User: I have a nanobody designed against a type II RES/Xre toxin-antitoxin system antitoxin from Bacteroidota, possibly just one domain of it.

Target: IREGVKKTDWKQLIHYTGSTEKEFEHILPASISSMQKKAVYGKETSERIYELARLFGIGYEVFDSKEDFKKWLMTPARTLGGKIPFELLDSSFGFEMVENEIIRIQYNVYS

Starting design: QVQLVESGGGLVQPGRSLRLSCAASGYTIKHNPFAWYRQAPGKQRELVASIFGDGATNYADSVKGRFTISRDNGKNTVYLQMNSLKPEDTAVYYCNVMFEDYWGQGTQVTVSS

Backbone model:
Amino acid sequence: IREGVKKTDWKQLIHYTGSTEKEFEHILPASISSMQKKAVYGKETSERIYELARLFGIGYEVFDSKEDFKKWLMTPARTLGGKIPFELLDSSFGFEMVENEIIRIQYNVYS
Amino acid sequence: QVQLVESGGGLVQPGRSLRLSCAASGYTIKHNPFAWYRQAPGKQRELVASIFGDGATNYADSVKGRFTISRDNGKNTVYLQMNSLKPEDTAVYYCNVMFEDYWGQGTQVTVSS
Repeated sequence: IREGVKKTDWKQLIHYTGSTEKEFEHILPASISSMQKKAVYGKETSERIYELARLFGIGYEVFDSKEDFKKWLMTPARTLGGKIPFELLDSSFGFEMVENEIIRIQYNVYS
Repeated sequence: QVQLVESGGGLVQPGRSLRLSCAASGYTIKHNPFAWYRQAPGKQRELVASIFGDGATNYADSVKGRFTISRDNGKNTVYLQMNSLKPEDTAVYYCNVMFEDYWGQGTQVTVSS
């Protein structure tokens, strides 16, 4: 019954994002080679995959297009101290910071 | 403490419909990915349907066109509408926070004449 993310489910997320596994290399605590070899992932890798799925769900809902969200992820943000949001996604705190910024953008668009 | 509680299962005749509910507590469903899985006796648990934060959905080929996954963020509940039920749909159905280890206890669906 347990419990790690299956590789087949990870591939669904990759397809959903329109990205490649390589683009997420710095986010995952496992090498791309390891991700390709294993059928089921460990807890840390699985939690990172969940965080990605949540973040992309929010971004795809808030931004006008998937392309706009992905472009924003790769653009230095003044509100994040000039950091590229995508580069912050190597920790749960970084995911939280980026999520909070997307939500703030949402409120500003509709205020 | 996260809890997912499935309901709506039962015994029905082939061709009938059921609607399963997955009520979440201690966990906000908005923006989060969810899935329904099922497990028939002696078989491995299989993915039936999934829904991502923006509403994008996926379905197993065996249920496509008959089942619909949805969510109601206001009620913090995920649904599975199951139409045109077949005996091969008989299983315990589980709600799951996709990519996480949060599962409900399951609800039995039995389709038999």

How does the nanobody sit?

Reply: All structures and outcomes here are model predictions that no experiment has verified. Numbering runs sequentially along each chain, without an antibody scheme.

The site is mostly helical. In CDR1, the binder's Y27 and N32 hydrogen-bond to the target's Y50, N32 also to R54, and H31 to E61. In CDR2, F52, D54 and A56 gather around the target's Y16. In CDR3, F99 nestles among the target's V5, D9, I49, Y50 and A53, while D101 forms a salt bridge with R2. Framework Y37 hydrogen-bonds to the target's D9.

User: With that as the parent, what about editing the binder from F to Y at position 52 and F to L at position 99?

Reply: This candidate ranks far worse, with no reliable pose. The parent's F52 rests against the target's L13 and Y16, and F99 fills a largely hydrophobic patch. Leucine may underfill that patch, but the edits' effects cannot be separated here.

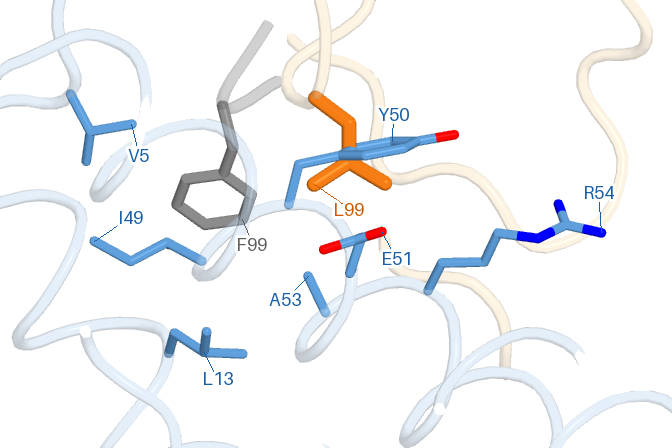
F to L at position 99, overlaid on the parent's pose near the target's I49, Y50 and A53, with the old side chain gray, the new orange and the target blue. In every panel, a dashed line is a polar contact in that particular model; the description keeps to bonds found in a majority of the models.

User: And D to N at position 101?

Reply: It is predicted to weaken binding. N101 hydrogen-bonds to the backbone of the target's E3, and the binder's W103 picks up the target's I1. The neutral amide gives up the salt bridge to R2, however, which may outweigh those additions.

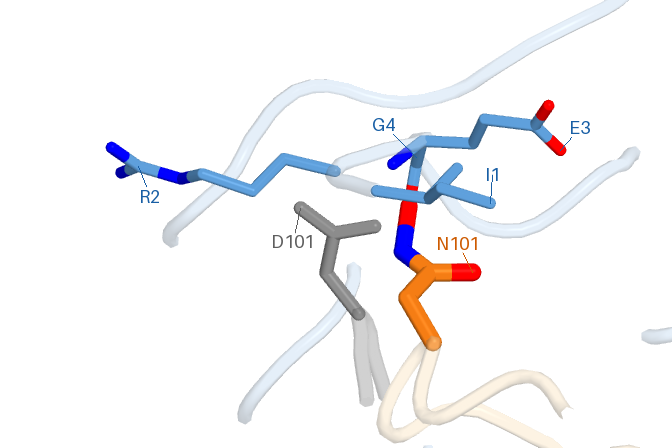
D to N at position 101, beside the target's R2 and E3.

User: What about N to E at position 32 with D to S at position 101?

Reply: The ranking is essentially unchanged, so the parent stays. E32 keeps the hydrogen bond to the target's Y50 and forms a salt bridge with R54, while S101 only grazes R2 and E3. The binder's V97 gains contact with Y50, but Y27 and Y37 lose their hydrogen bonds. These changes may cancel.

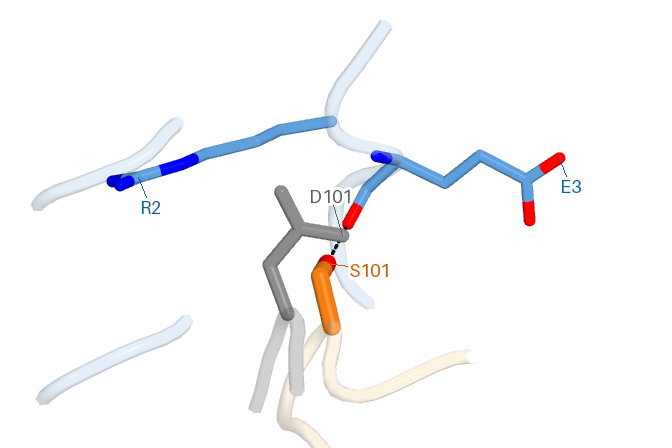
D to S at position 101, with the target's R2 and E3.

User: F to V at position 52 and F to Y at position 99?

Reply: A large predicted loss, with no dependable pose. Valine offers less surface to the target's L13 and Y16, and tyrosine brings a hydroxyl to a mostly nonpolar patch. Either could be responsible.

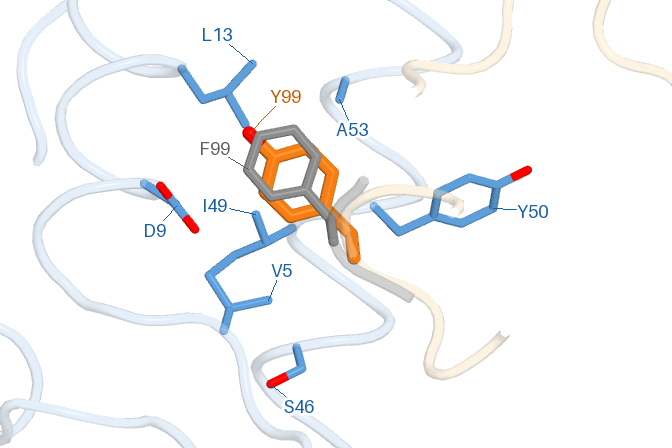
F to Y at position 99, overlaid on the parent's pose near the target's V5, I49 and Y50.

User: N to Q at position 32, alone?

Reply: That is expected to hurt badly, and the placement becomes uncertain. Glutamine's longer reach may upset the hydrogen bonds to the target's Y50 and R54. Length cannot be the whole story, since the similarly sized glutamate was accommodated, perhaps thanks to its charge.

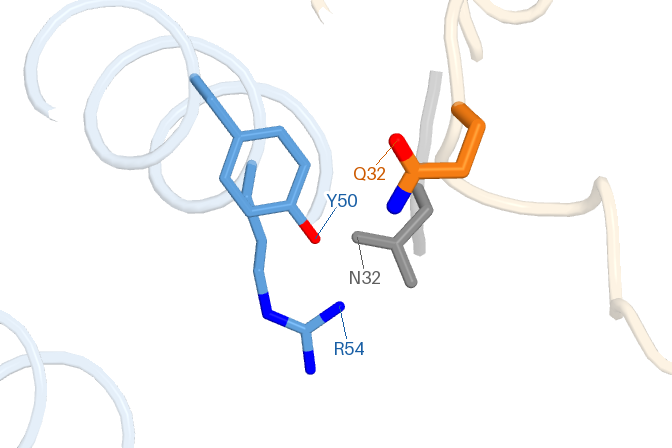
N to Q at position 32, beside the target's Y50 and R54.

User: N to Y at position 32 with F to V at position 52?

Reply: It ranks worse and has no trustworthy pose. A bulky ring replaces the small amide serving the target's Y50 and R54, while the ring against L13 and Y16 disappears. Both are plausible costs.

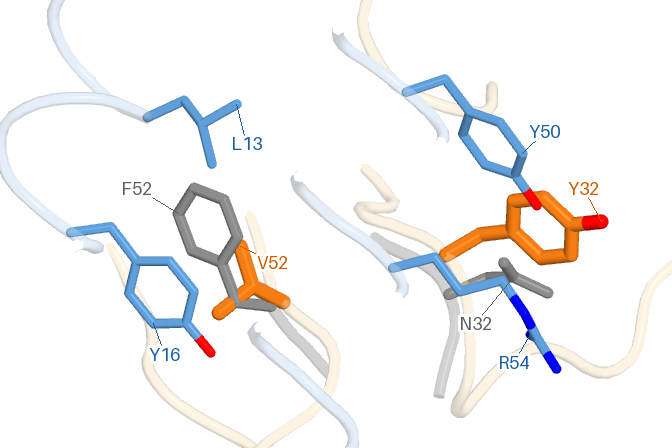
N to Y at position 32 and F to V at position 52, overlaid on the parent's pose near the target's L13, Y16, Y50 and R54.

User: How about N to T at position 32 and F to V at position 99?

Reply: Binding is predicted to weaken sharply, and no clear pose emerges. Threonine may not reach both Y50 and R54 on the target, and valine probably covers less of the patch around I49.

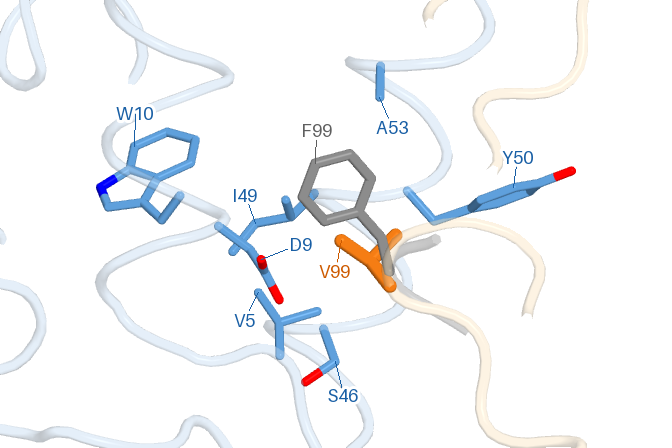
F to V at position 99, among the target's V5, I49, Y50 and A53.

User: D to N at position 54?

Reply: This one ranks far worse, with the placement unresolved. The parent's D54 hydrogen-bonds to the target's Y16 and lies against Y60 and E61. Asparagine is nearly the same shape, so the charge or the hydrogen-bonding pattern probably matters.

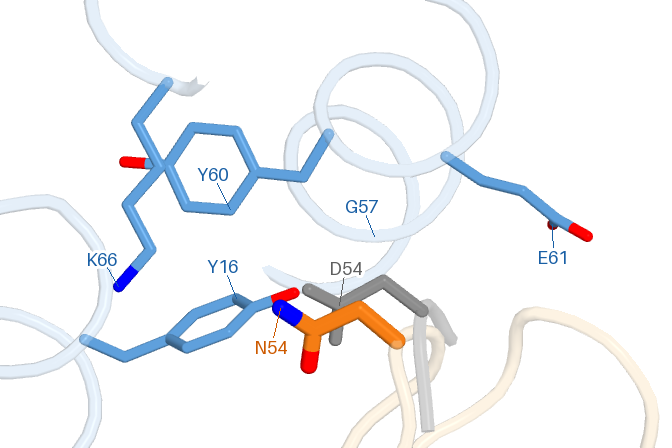
D to N at position 54, near the target's Y16, Y60, E61 and K66.

User: N to Q at position 32 together with P to A at position 33?

Reply: The pair is a large predicted loss, without a reliable pose. The binder's P33 leans on the target's Y50 and may stiffen CDR1. Glutamine fares badly by itself, so this says little about alanine.

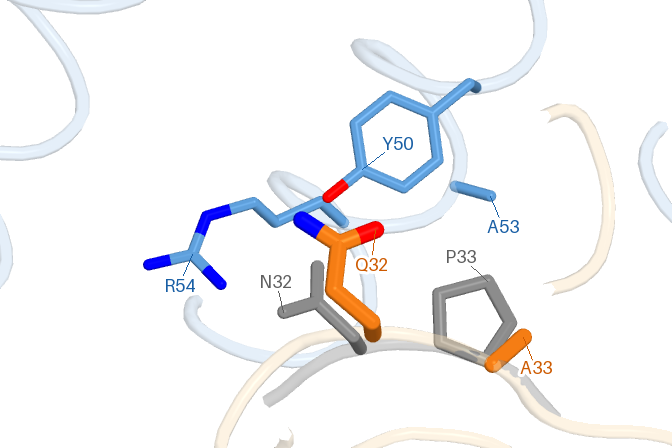
N to Q at position 32 and P to A at position 33, overlaid on the parent's pose near the target's Y50, A53 and R54.

User: F to R at position 52 and V to I at position 97?

Reply: These are expected to hurt greatly, and the pose is uncertain. Arginine brings charge to the target's hydrophobic L13 and Y16. Isoleucine enlarges a residue that only brushes the target's Y50, and its share is unknown.

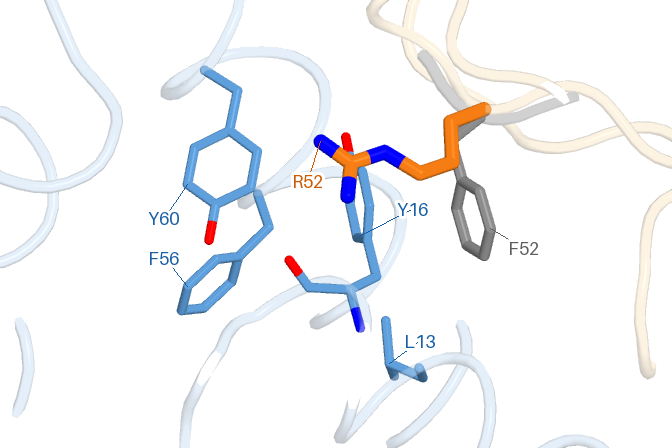
F to R at position 52, overlaid on the parent's pose near the target's L13 and Y16.

User: V to M at position 97?

Reply: It ranks worse. M97 finds no consistent target contact, and the binder's Y27 and N32 lose their hydrogen bonds to the target's Y50, as does H31 to E61. The longer side chain may disturb CDR1 indirectly.

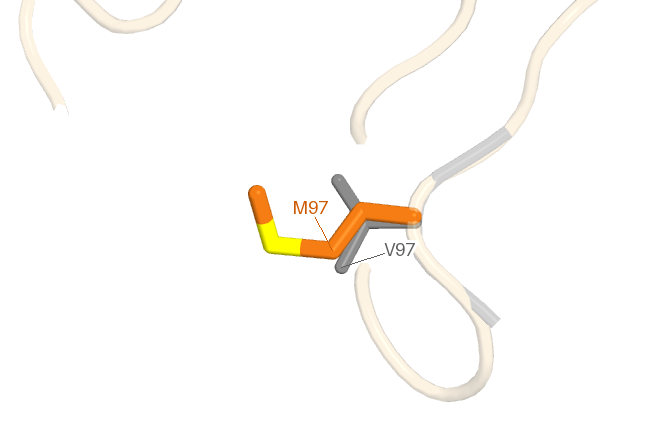
V to M at position 97, with the parent overlaid on the new pose and no target residue near enough to draw.

User: H to Y at position 31 and E to A at position 100?

Reply: A large predicted gain, and this becomes the parent. H31 touched the target's I58 and hydrogen-bonded to E61; Y31 lies across I58, E61 and I103 and hydrogen-bonds to Q106. A100 still touches the target's Y50, while the binder's V97 gains Y50 and F99 gains L13. The longer ring's coverage and the removal of a charge could both contribute; neither edit is isolated.

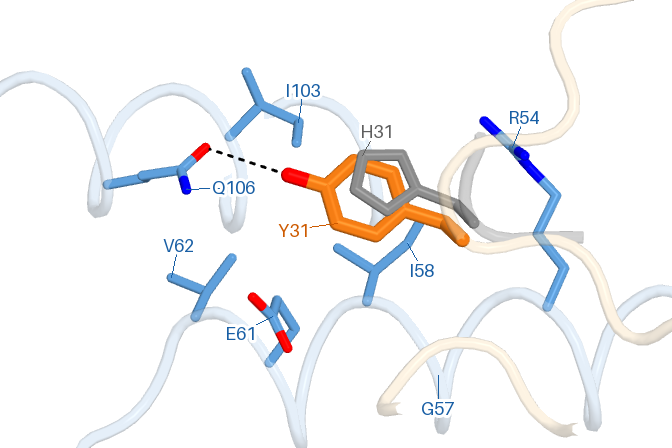
H to Y at position 31, among the target's I58, E61, I103 and Q106.

User: From that parent, N to E at position 32 and D to Y at position 101?

Reply: The candidate ranks worse. E32 again forms a salt bridge with the target's R54. Where D101 only skims the target in this parent, Y101 spreads over R2, E3, G4, G42 and K43. Despite further new contacts from the binder's P33 and W103, its Y27 and A100 lose the target's Y50, and M98 loses D9. The binder may be shifting at the expense of central contacts.

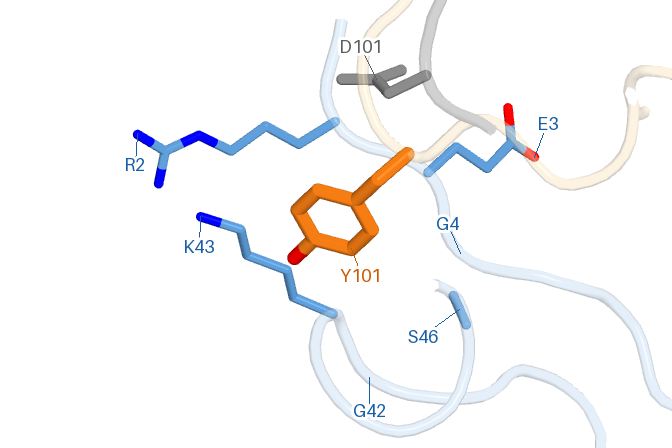
D to Y at position 101, near the target's R2, E3, G42 and K43.

User: F to Y at position 52, alone?

Reply: It is predicted to strengthen binding and is carried forward. The ring keeps its place against the target's L13 and Y16, and the hydroxyl adds a hydrogen bond to Q12, which the binder's N58 now touches too. This suggests leucine at position 99 drove the earlier paired loss, although the parent differed.

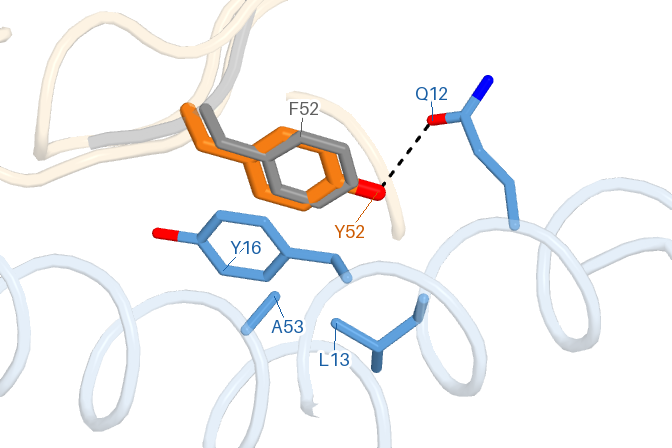
F to Y at position 52, beside the target's Q12, L13 and Y16.

User: On this new parent, A to M at position 56?

Reply: That is expected to hurt. Methionine touches the target's Y16 just as alanine does, so the contacts don't explain the loss.

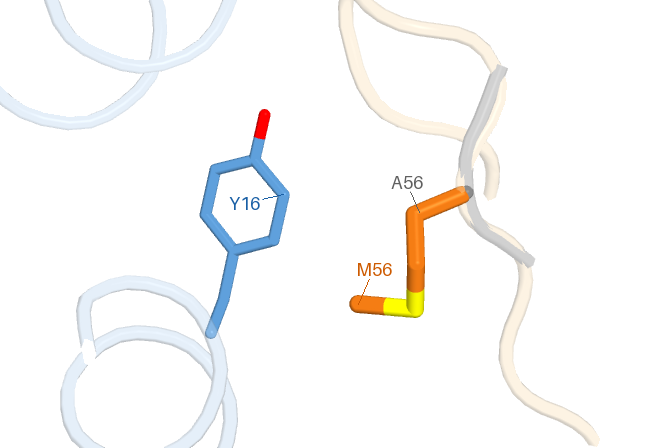
A to M at position 56, against the target's Y16.

User: A to S at position 56 with D to N at position 101?

Reply: It ranks about level, and the parent is kept. S56 still touches the target's Y16. N101 trades this parent's salt bridge with the target's R2 for a hydrogen bond to E3's backbone. The binder's R45 gains a salt bridge with E3, possibly offsetting a cost seen when asparagine came alone.

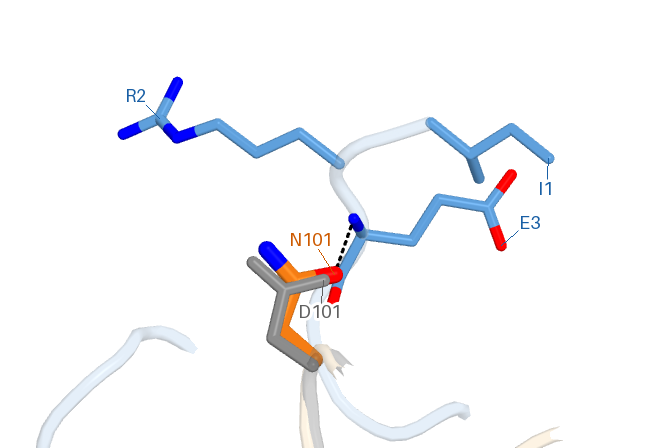
D to N at position 101, near the target's I1, R2 and E3.

User: Y to D at position 31 and G to N at position 53?

Reply: A steep predicted loss, with no dependable pose. Aspartate removes the ring from the target's I58 and I103 and puts negative charge near E61. Asparagine may also crowd the spot where glycine just brushes the target's Y16 and G57.

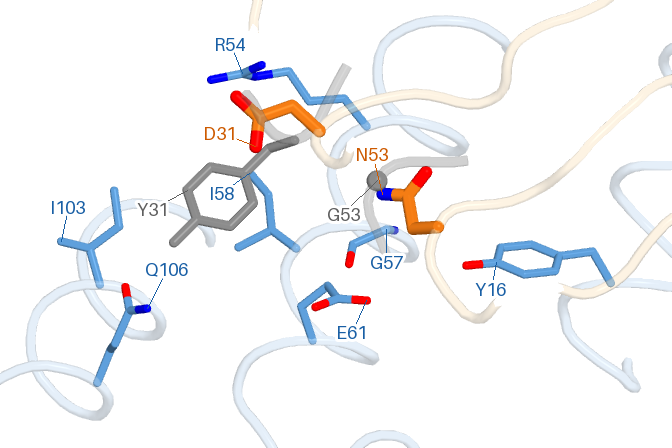
Y to D at position 31 and G to N at position 53, near the target's Y16, G57, I58 and E61.

User: D to N at position 54 and D to L at position 101?

Reply: They rank far worse, leaving the placement unclear. Leucine cannot form the salt bridge to the target's R2, but the edit at position 54, beside the target's Y16, was very costly alone and could suffice.

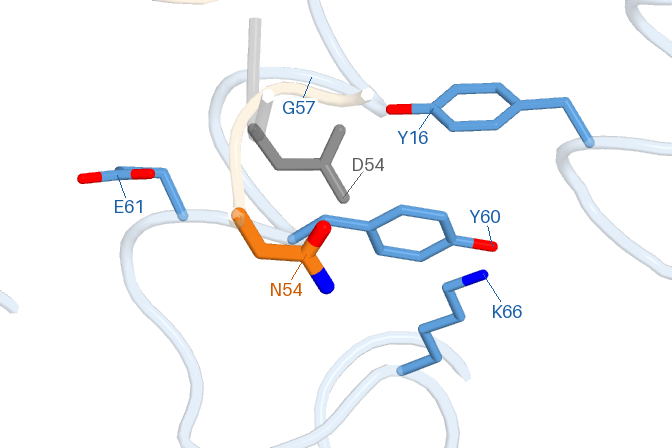
D to N at position 54, with the target's Y16, Y60 and E61.

User: Which design comes out best, and what does this target want?

Reply: The best carries H to Y at position 31, F to Y at position 52 and E to A at position 100. It ranks far better than the start, with a confidently predicted interface.

Final design: QVQLVESGGGLVQPGRSLRLSCAASGYTIKYNPFAWYRQAPGKQRELVASIYGDGATNYADSVKGRFTISRDNGKNTVYLQMNSLKPEDTAVYYCNVMFADYWGQGTQVTVSS

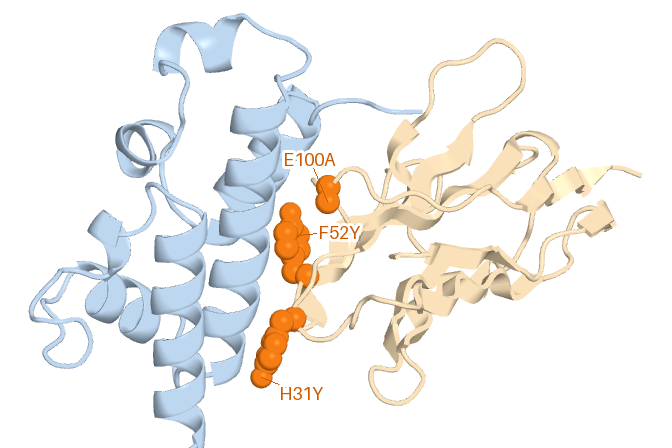
The final complex, with the target pale blue, the binder pale orange and the side chains changed from the start as orange spheres.

The predictions favor aromatic rings at binder positions 31, 52 and 99. Y31 covers the target's I58 and I103 and reaches Q106, while Y52 covers L13 and Y16 and reaches Q12. F99 fills the patch around the target's I49 and Y50; every replacement fared badly, though always alongside another edit.

They also favor short polar side chains at positions 32 and 54: asparagine for the target's Y50 and R54, and aspartate for Y16. Small residues suit positions 56, 97 and apparently 100. Aspartate at 101 suits the target's R2 but seems less essential.

They argue against glutamine at 32, asparagine at 54 and methionine at 56 or 97, and against adding peripheral contacts at the cost of those around the target's Y50.